# Shaping a minibinder for an MBL fold metallo-hydrolase

Our target is an MBL fold metallo-hydrolase from Actinomycetes.

Target sequence: MVVDAPGHTAGSIALYLAEPRVLFTGDAVARSPQGQVMLGVFNVDPSEAAASFKRLATLDTEIACFGHGEPLTRDAAAELQAVTAHT

Starting minibinder: SNQFGVKVKKSQKRPVILTLARIYRDIMNSGGKNADKIITEGGKKNPDAKKIAKKILKRAKKKNLSPADLQKFYIQQFAAAMEEVAKQ

In silico complex, binder last:
């Protein structure tokens, strides 16, 4: 399932696979070398990017694959939600 | 559907999916460069994931895509592979 995730660039998309519960976030979400999940950097529209991140965090996700950083390998939804709760 | 022709044992579905996720991350970080080397190294302990990723690379090379279209192709192919493994 393609999910629109605007804010980083106008055409930014994410992809969600319900069966394996896998989310590909594209550049909307990243994971730092220290392992912190964070909003992607260099956003054209930071408010729109934050809204996209919050929408992605609502998906029932086990595994999150980022364009940058190590994938989250279990209970990824909880970790995404924890980050968006502080924003 | 069996687009990748690789049967995966139930106990290996999660290891295969995670290996594919790491190979995908490395390909995206490289901007699509050195995909052959990335797949060889990333899959050396997981023959099923390695076979799947090599098929994706072979398909990508046949398409002669722009850099932007190539990255979209990799996203679609790695996602399709993970879904196929999960649904076996």
């Amino acid at each position: 399932m393609v999910v629109d995730a605007p804010g980083h660039t106008a055409g930014s998309i994410a992809l969600y696979l319900a069966e394996p519960r896998v989310l590909f976030t594209g550049d909307a979400v990243a994971r730092s070398p220290q392992g912190q999940v964070m909003l992607g950097v260099f956003n054209v529209d930071p408010s729109e990017a934050a809204a996209s991140f919050k929408r992605l965090a609502t998906l029932d996700t086990e595994i999150a694959c980022f364009g940058h950083g190590e994938p989250l390998t279990r209970d990824a939804a909880a970790e995404l939600q924890a980050v968006t709760a502080h924003t | 559907s069996n687009q990748f022709g690789v049967k995966v044992k139930k106990s290996q579905k999660r290891p295969v999916i995670l290996t594919l996720a790491r190979i995908y991350r490395d390909i995206m970080n490289s901007g699509g460069k050195n995909a052959d080397k990335i797949i060889t190294e990333g899959g050396k302990k997981n023959p099923d994931a390695k076979k799947i990723a090599k098929k994706i690379l072979k398909r990508a090379k046949k398409k002669n895509l722009s850099p932007a279209d190539l990255q979209k192709f990799y996203i679609q192919q790695f996602a399709a592979a993970m879904e196929e493994v999960a649904k076996q």

Every structure and binding effect we discuss is a computed prediction, and none has been measured.

## Helix 1 and the target surface beneath it

We begin with R14F. In the starting design, our baseline, the binder's R14 forms a salt bridge with the target's E62 and a hydrogen bond to the backbone of T73. Predicted affinity stays about level. The phenylalanine gives up these polar contacts and rests against the target's I63 and T73, so nonpolar contact seems to make up for the loss. We keep the arginine.

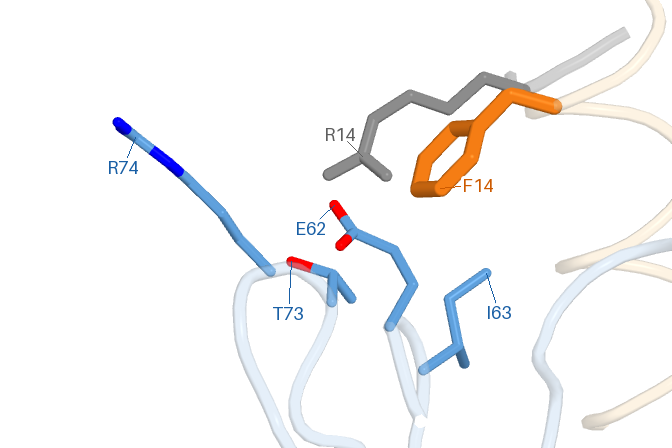
R14F beside the target's E62, I63, T73 and R74, with the old side chain gray, the new one orange and the target's residues blue. Here and below, any dashes link polar atoms that lie close in one sampled model; a bond that most other predictions lack is treated as absent in the text.

Two turns along the helix, take A21L. The binder's alanine only grazes the target's C65 and P71. Computed binding hardly moves, and the baseline stands. The leucine does reach the target's V22 and C65, and other contacts appear nearby, but the binder's M82 comes away from the target's F24. The gains and the loss may simply cancel.

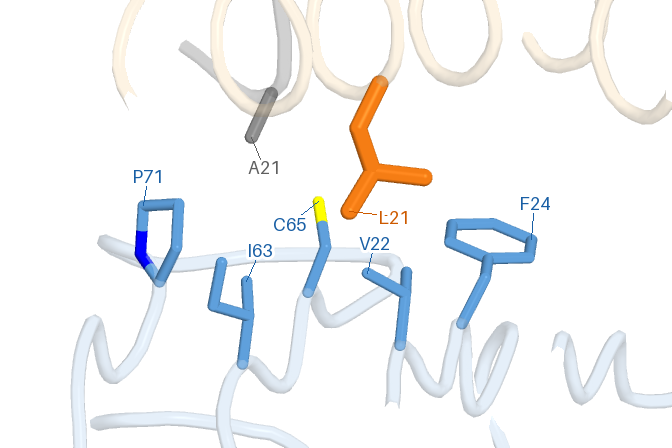
A21L with the target's V22, F24, I63, C65 and P71.

What about M28F? The binder's M28 has no consistent partner on the target. The modelled interface is essentially unchanged. The phenylalanine finds no lasting partner either, which probably explains why the ring adds nothing, and we leave it behind.

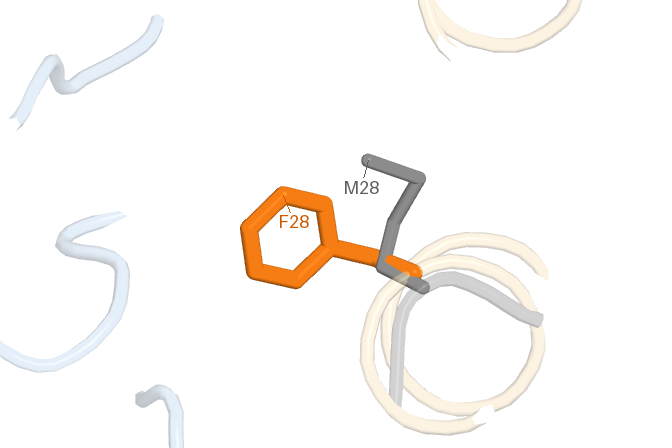
M28F, with the old binder laid onto the new pose and no target residue near enough to draw.

## Helix 4 and the hydrophobic strands

Now we cross to helix 4 for M82Q. Here the binder's methionine lies against F24, on one of the target's strands. Predicted affinity falls sharply, and the mutant can no longer be placed on the target with confidence. Glutamine is similar in length but ends in a polar amide, which is probably costly to bury against an aromatic ring. The methionine stays.

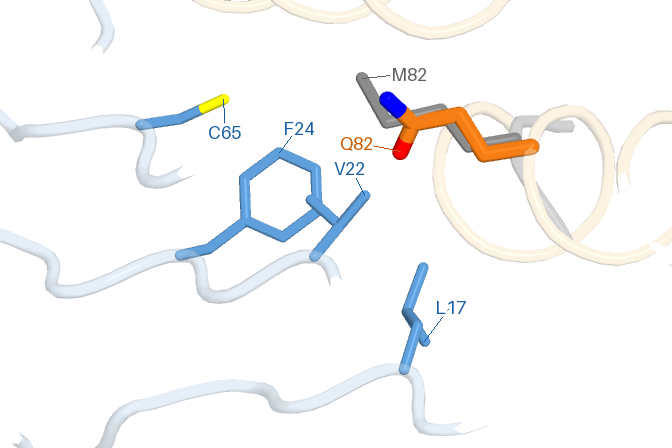
M82Q with the target's L17, V22, F24 and C65.

The next change, F78D, replaces a binder phenylalanine that has no regular contact with the target. It is predicted to weaken binding, so we set it aside. The aspartate just brushes the target's F24, while the binder's A21 picks up C65. Perhaps a charge is unwelcome beside this hydrophobic patch, or perhaps the ring supported the binder's own fold. The contacts do not settle it.

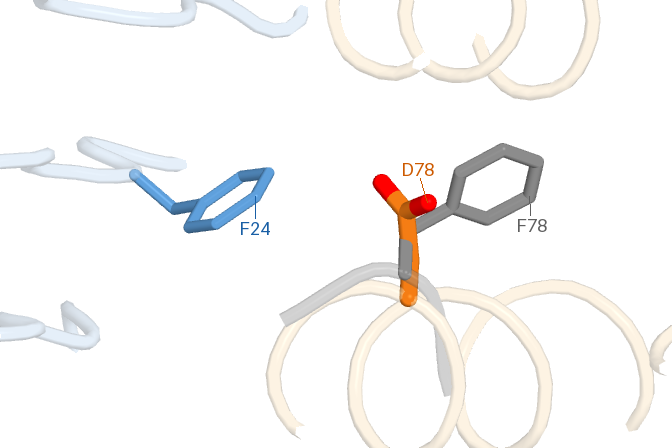
F78D near the target's F24.

One residue along is A79M. The binder's alanine sits against the target's L15, L17 and F24. Computed binding goes up by a wide margin, and this mutant becomes the baseline.

The methionine itself touches only L15, so look at the rest of the binder. R14 now reaches the target's R74, R25 lies against F24, and M82 meets P20. A plausible reading is that the longer nonpolar side chain settles the whole binder into a better position on the strands.

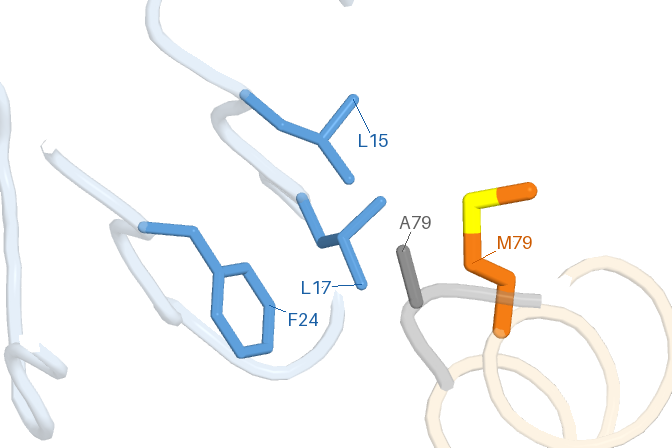
A79M with the target's L15, L17 and F24.

## The loops around the strands

Back on helix 1, consider R25K. In our new baseline, the binder's R25 lies against the target's F24 and C65 and hydrogen-bonds to the backbone of F66 and G69. The modelled interface deteriorates badly, so arginine stays.

Lysine keeps the backbone hydrogen bonds but loses the contact with F24 and C65. The binder's Y24, N29 and M82 also lose their respective partners L15, G67 and P20. Since the charge is the same, the likely difference is shape: arginine's flat guanidinium group can lie against a surface while donating hydrogen bonds.

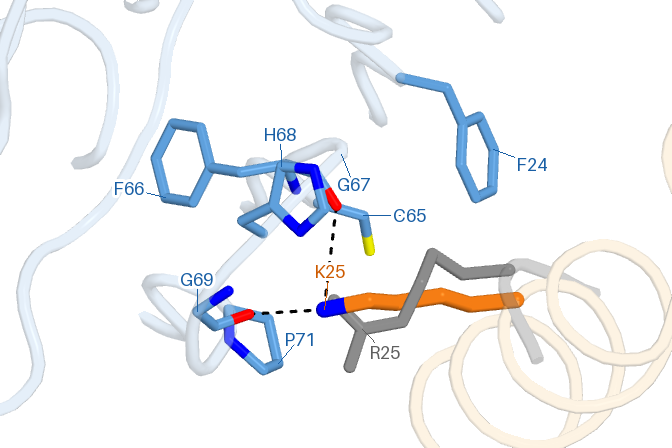
R25K with the target's F24, C65, F66, G67, H68, G69 and P71.

E83R reverses a charge on helix 4, where the binder's glutamate only skims the target's L17, E19 and P20. Predicted affinity falls, and we keep the glutamate. The arginine skims the same residues and makes no salt bridge with E19. Although the binder's I75 gains a contact with L15, its R14, R25 and M82 lose those that came with A79M. That suggests a shifted pose, with no clear local cause.

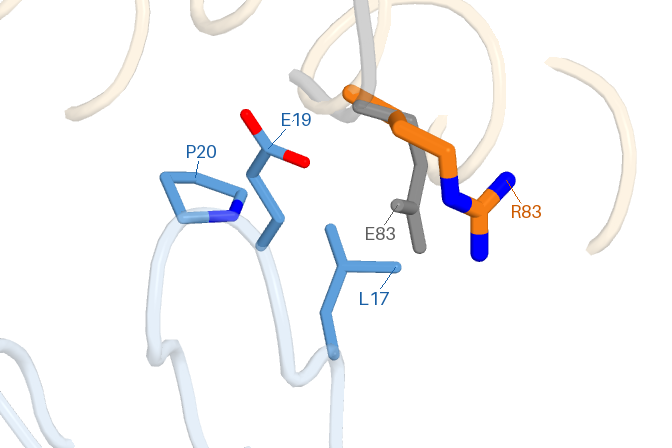
E83R with the target's L17, E19 and P20.

We return to position 14 with R14H. In the current baseline, the binder's arginine touches the target's E62 and R74 and hydrogen-bonds to the backbone of T73, with its positive charge close to that of R74. The change is predicted to strengthen binding, and we carry it forward together with M79.

Histidine keeps the hydrogen bond and nestles against I63 and T73. It seems to combine the ring contact we saw from phenylalanine with the hydrogen bond of arginine. Being mostly neutral, it should also ease the repulsion from R74.

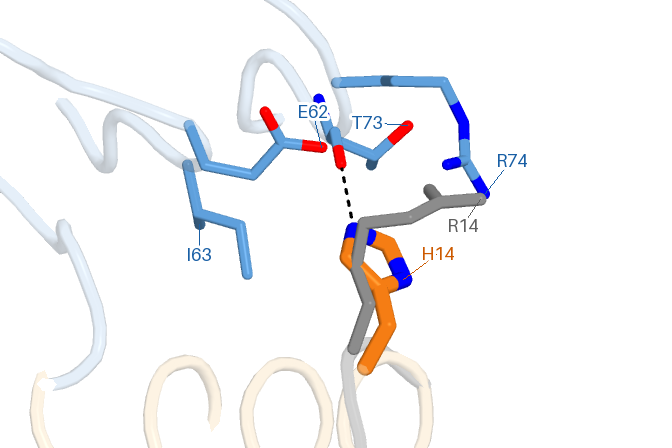
R14H with the target's E62, I63, T73 and R74.

A turn away, L18K replaces a binder leucine that also rests on the target's I63 and T73. Computed binding goes down steeply, and the change is dropped. The prediction offers no reliable bound arrangement, so we cannot read new contacts from it. Most likely, a charged amine fits poorly where leucine covers a largely nonpolar spot.

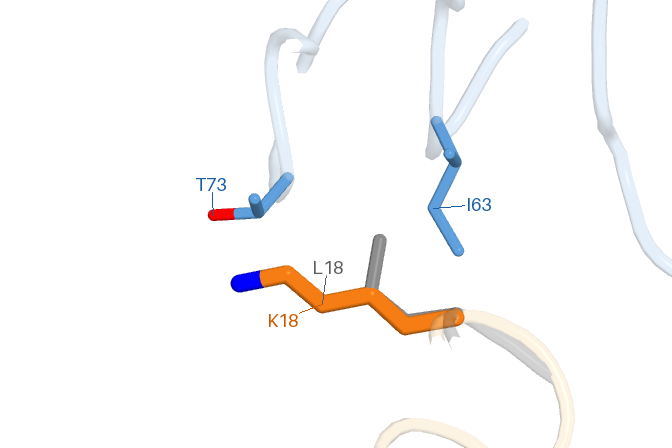
L18K, with the mutant laid onto the earlier design's pose, beside the target's I63 and T73.

## The E19–P20 loop and its neighbours

Near the end of helix 4 we have A86Y. The binder's alanine lies against E19 and P20 in a target loop. This change is predicted to weaken binding, and we do not keep it. Tyrosine holds those contacts and adds a hydrogen bond to the backbone of E19, but the binder's M82 loses P20. The bulky ring may be nudging the helix away from the loop.

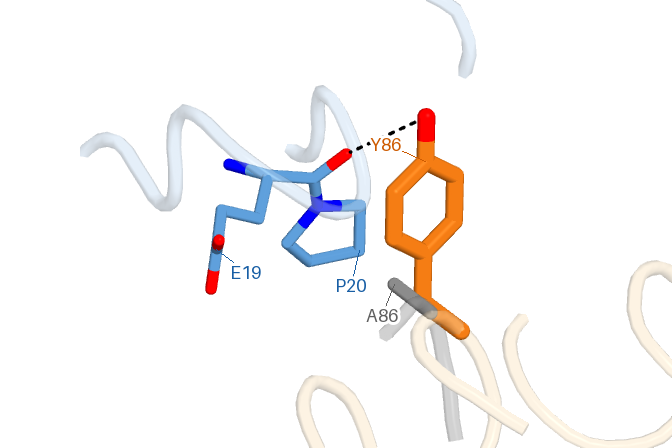
A86Y with the target's E19 and P20.

Now M82I. By this stage the binder's methionine spans the target's L17, P20 and F24. Predicted affinity drops a long way, leaving the baseline in place. Isoleucine reaches only F24. Over on helix 1, R25 trades F24 and C65 for a salt bridge with the target's E70, as in the starting design, and Y24 loses L15. Hydrophobicity alone is evidently not enough, and the shorter, branched side chain probably lacks the reach.

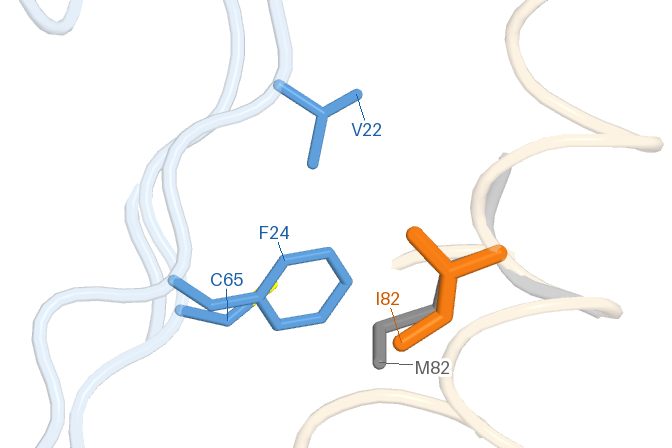
M82I, with the old binder laid onto the new pose, beside the target's V22, F24 and C65.

With A86S we revisit the binder alanine that touches the target's E19 and P20. Computed binding is about the same, so we stay with alanine. Serine preserves the contacts and hydrogen-bonds to both the side chain and the backbone of E19. It appears small enough to fit, but its new bonds may only replace ones otherwise made with water.

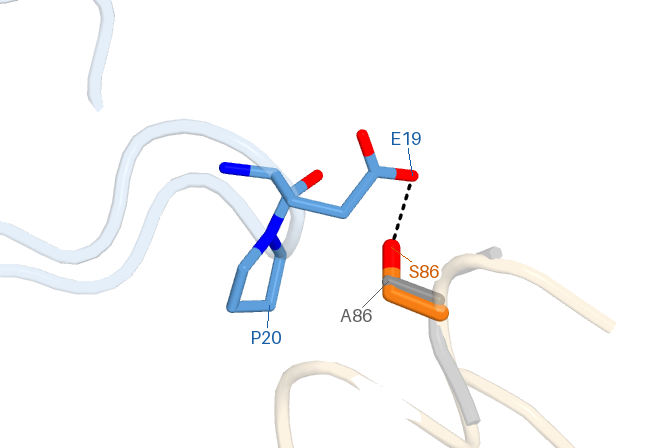
A86S with the target's E19 and P20.

## Helix 1 near I63

Next comes H14K. The binder's histidine rests on the target's I63 and T73 and hydrogen-bonds to the T73 backbone. The modelled interface deteriorates, and histidine remains. Lysine keeps I63 and the hydrogen bond, and even forms a salt bridge with E62. However, it no longer lies against T73, and the binder's R25 and M82 lose F24 and P20 respectively. As with arginine, a long cation seems to suit this spot less well than a compact polar ring.

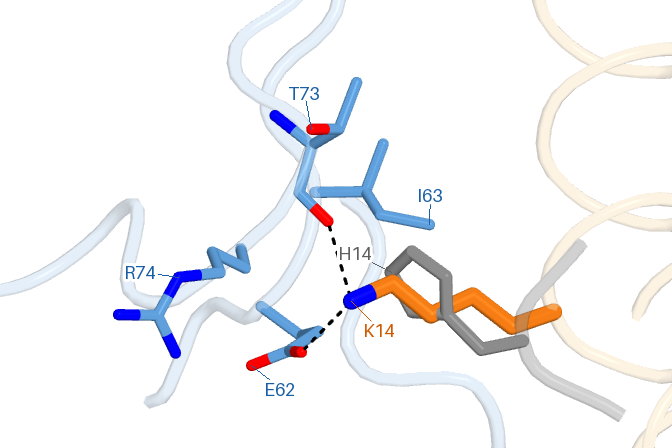
H14K with the target's E62, I63, T73 and R74.

In I17M, we change a binder isoleucine that touches the target's P20. Computed binding goes down substantially, and we keep the isoleucine. The methionine holds P20 and extends to the target's V22 and I63, yet the binder's R25 loses F24. The extra reach may displace helix 1, though the contacts alone do not account for so large a drop.

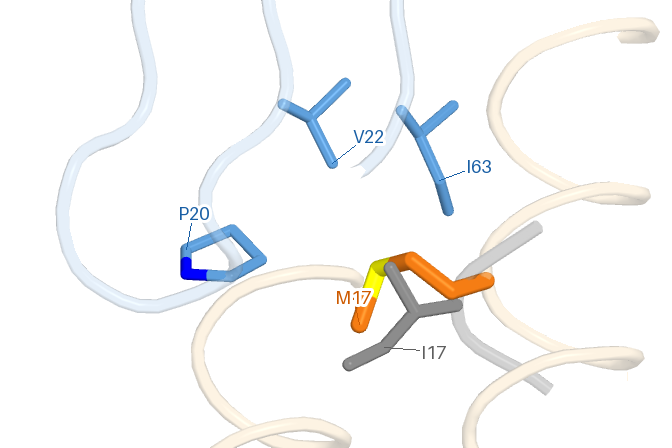
I17M with the target's P20, V22 and I63.

## Helix 4 around P20

A86L puts leucine in place of the binder alanine next to the target's E19 and P20. Predicted affinity falls heavily, and the baseline holds. The mutant has no dependable placement on the target. Crowding is a reasonable guess, but size cannot be the whole story, because the larger tyrosine costs less. Perhaps tyrosine's flat shape and hydrogen bond soften the penalty.

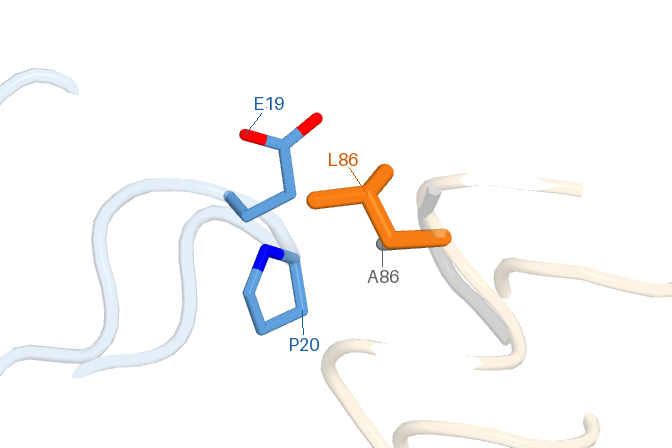
A86L, with the mutant laid onto the earlier design's pose, beside the target's E19 and P20.

With M82F, a ring replaces the binder methionine that bridges the target's L17, P20 and F24. This is predicted to weaken binding greatly, so it is not carried forward. Phenylalanine keeps L17 and F24 but misses P20, and the binder's R25 comes off F24. Taken with glutamine and isoleucine, this suggests that the site needs a side chain that is nonpolar, long and flexible all at once.

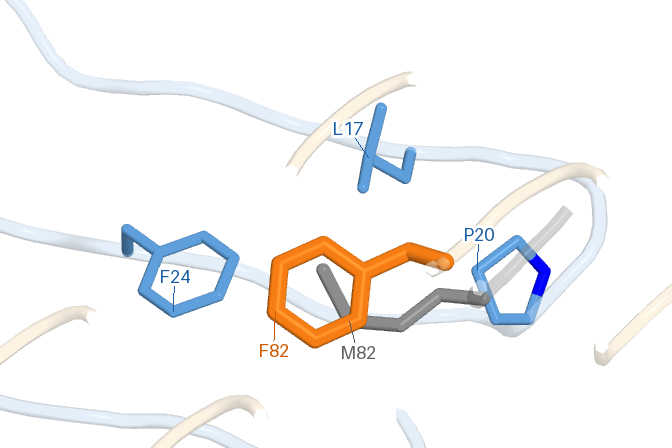
M82F with the target's L17, P20 and F24.

## What this target asks of a binder

The best design carries A79M and R14H. Its interface is modelled with confidence, and its predicted affinity is far above that of the starting design.

Final minibinder: SNQFGVKVKKSQKHPVILTLARIYRDIMNSGGKNADKIITEGGKKNPDAKKIAKKILKRAKKKNLSPADLQKFYIQQFMAAMEEVAKQ

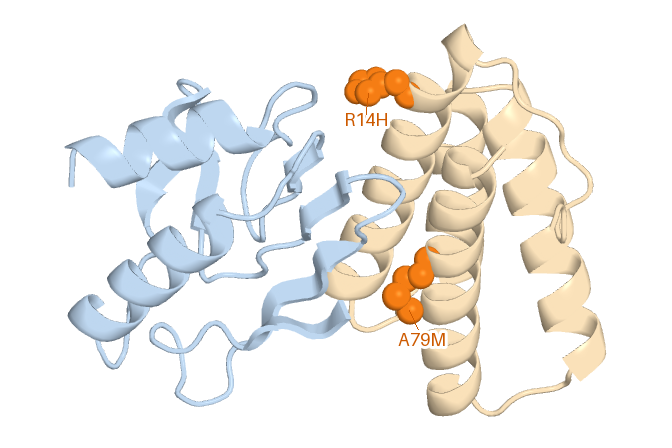
The final complex, with the target pale blue, the binder pale orange and the side chains that differ from the start shown as orange spheres.

So what do the predictions favor? On helix 4, they favor methionine at binder positions 79 and 82, together covering the target's L15, L17, P20 and F24. Position 86 is best kept small, as alanine or serine, against the E19–P20 loop.

On helix 1, they favor histidine at 14 and leucine at 18 over the target's I63 and T73, with isoleucine at 17 against P20. Position 25 calls for arginine, which lies against F24 and C65 while bonding to the loop backbone. Many of the weaker mutants lose that F24 contact, even when the change is far away. The binder's Y24, which touches L15 and F24, and R22, which pairs with E70, round out the interface, though neither is tested here. Positions 21 and 28 accept the larger nonpolar residues tried, with no predicted gain.

The predictions argue against lysine at binder positions 14, 18 and 25, aspartate at 78, arginine at 83 and bulk at 86. They also disfavor methionine at 17, and polar, branched or aromatic replacements at 82. Above all, they favor side chains that let both helices sit on the target's hydrophobic strands together, and an added hydrogen bond or salt bridge does not make up for disturbing that fit.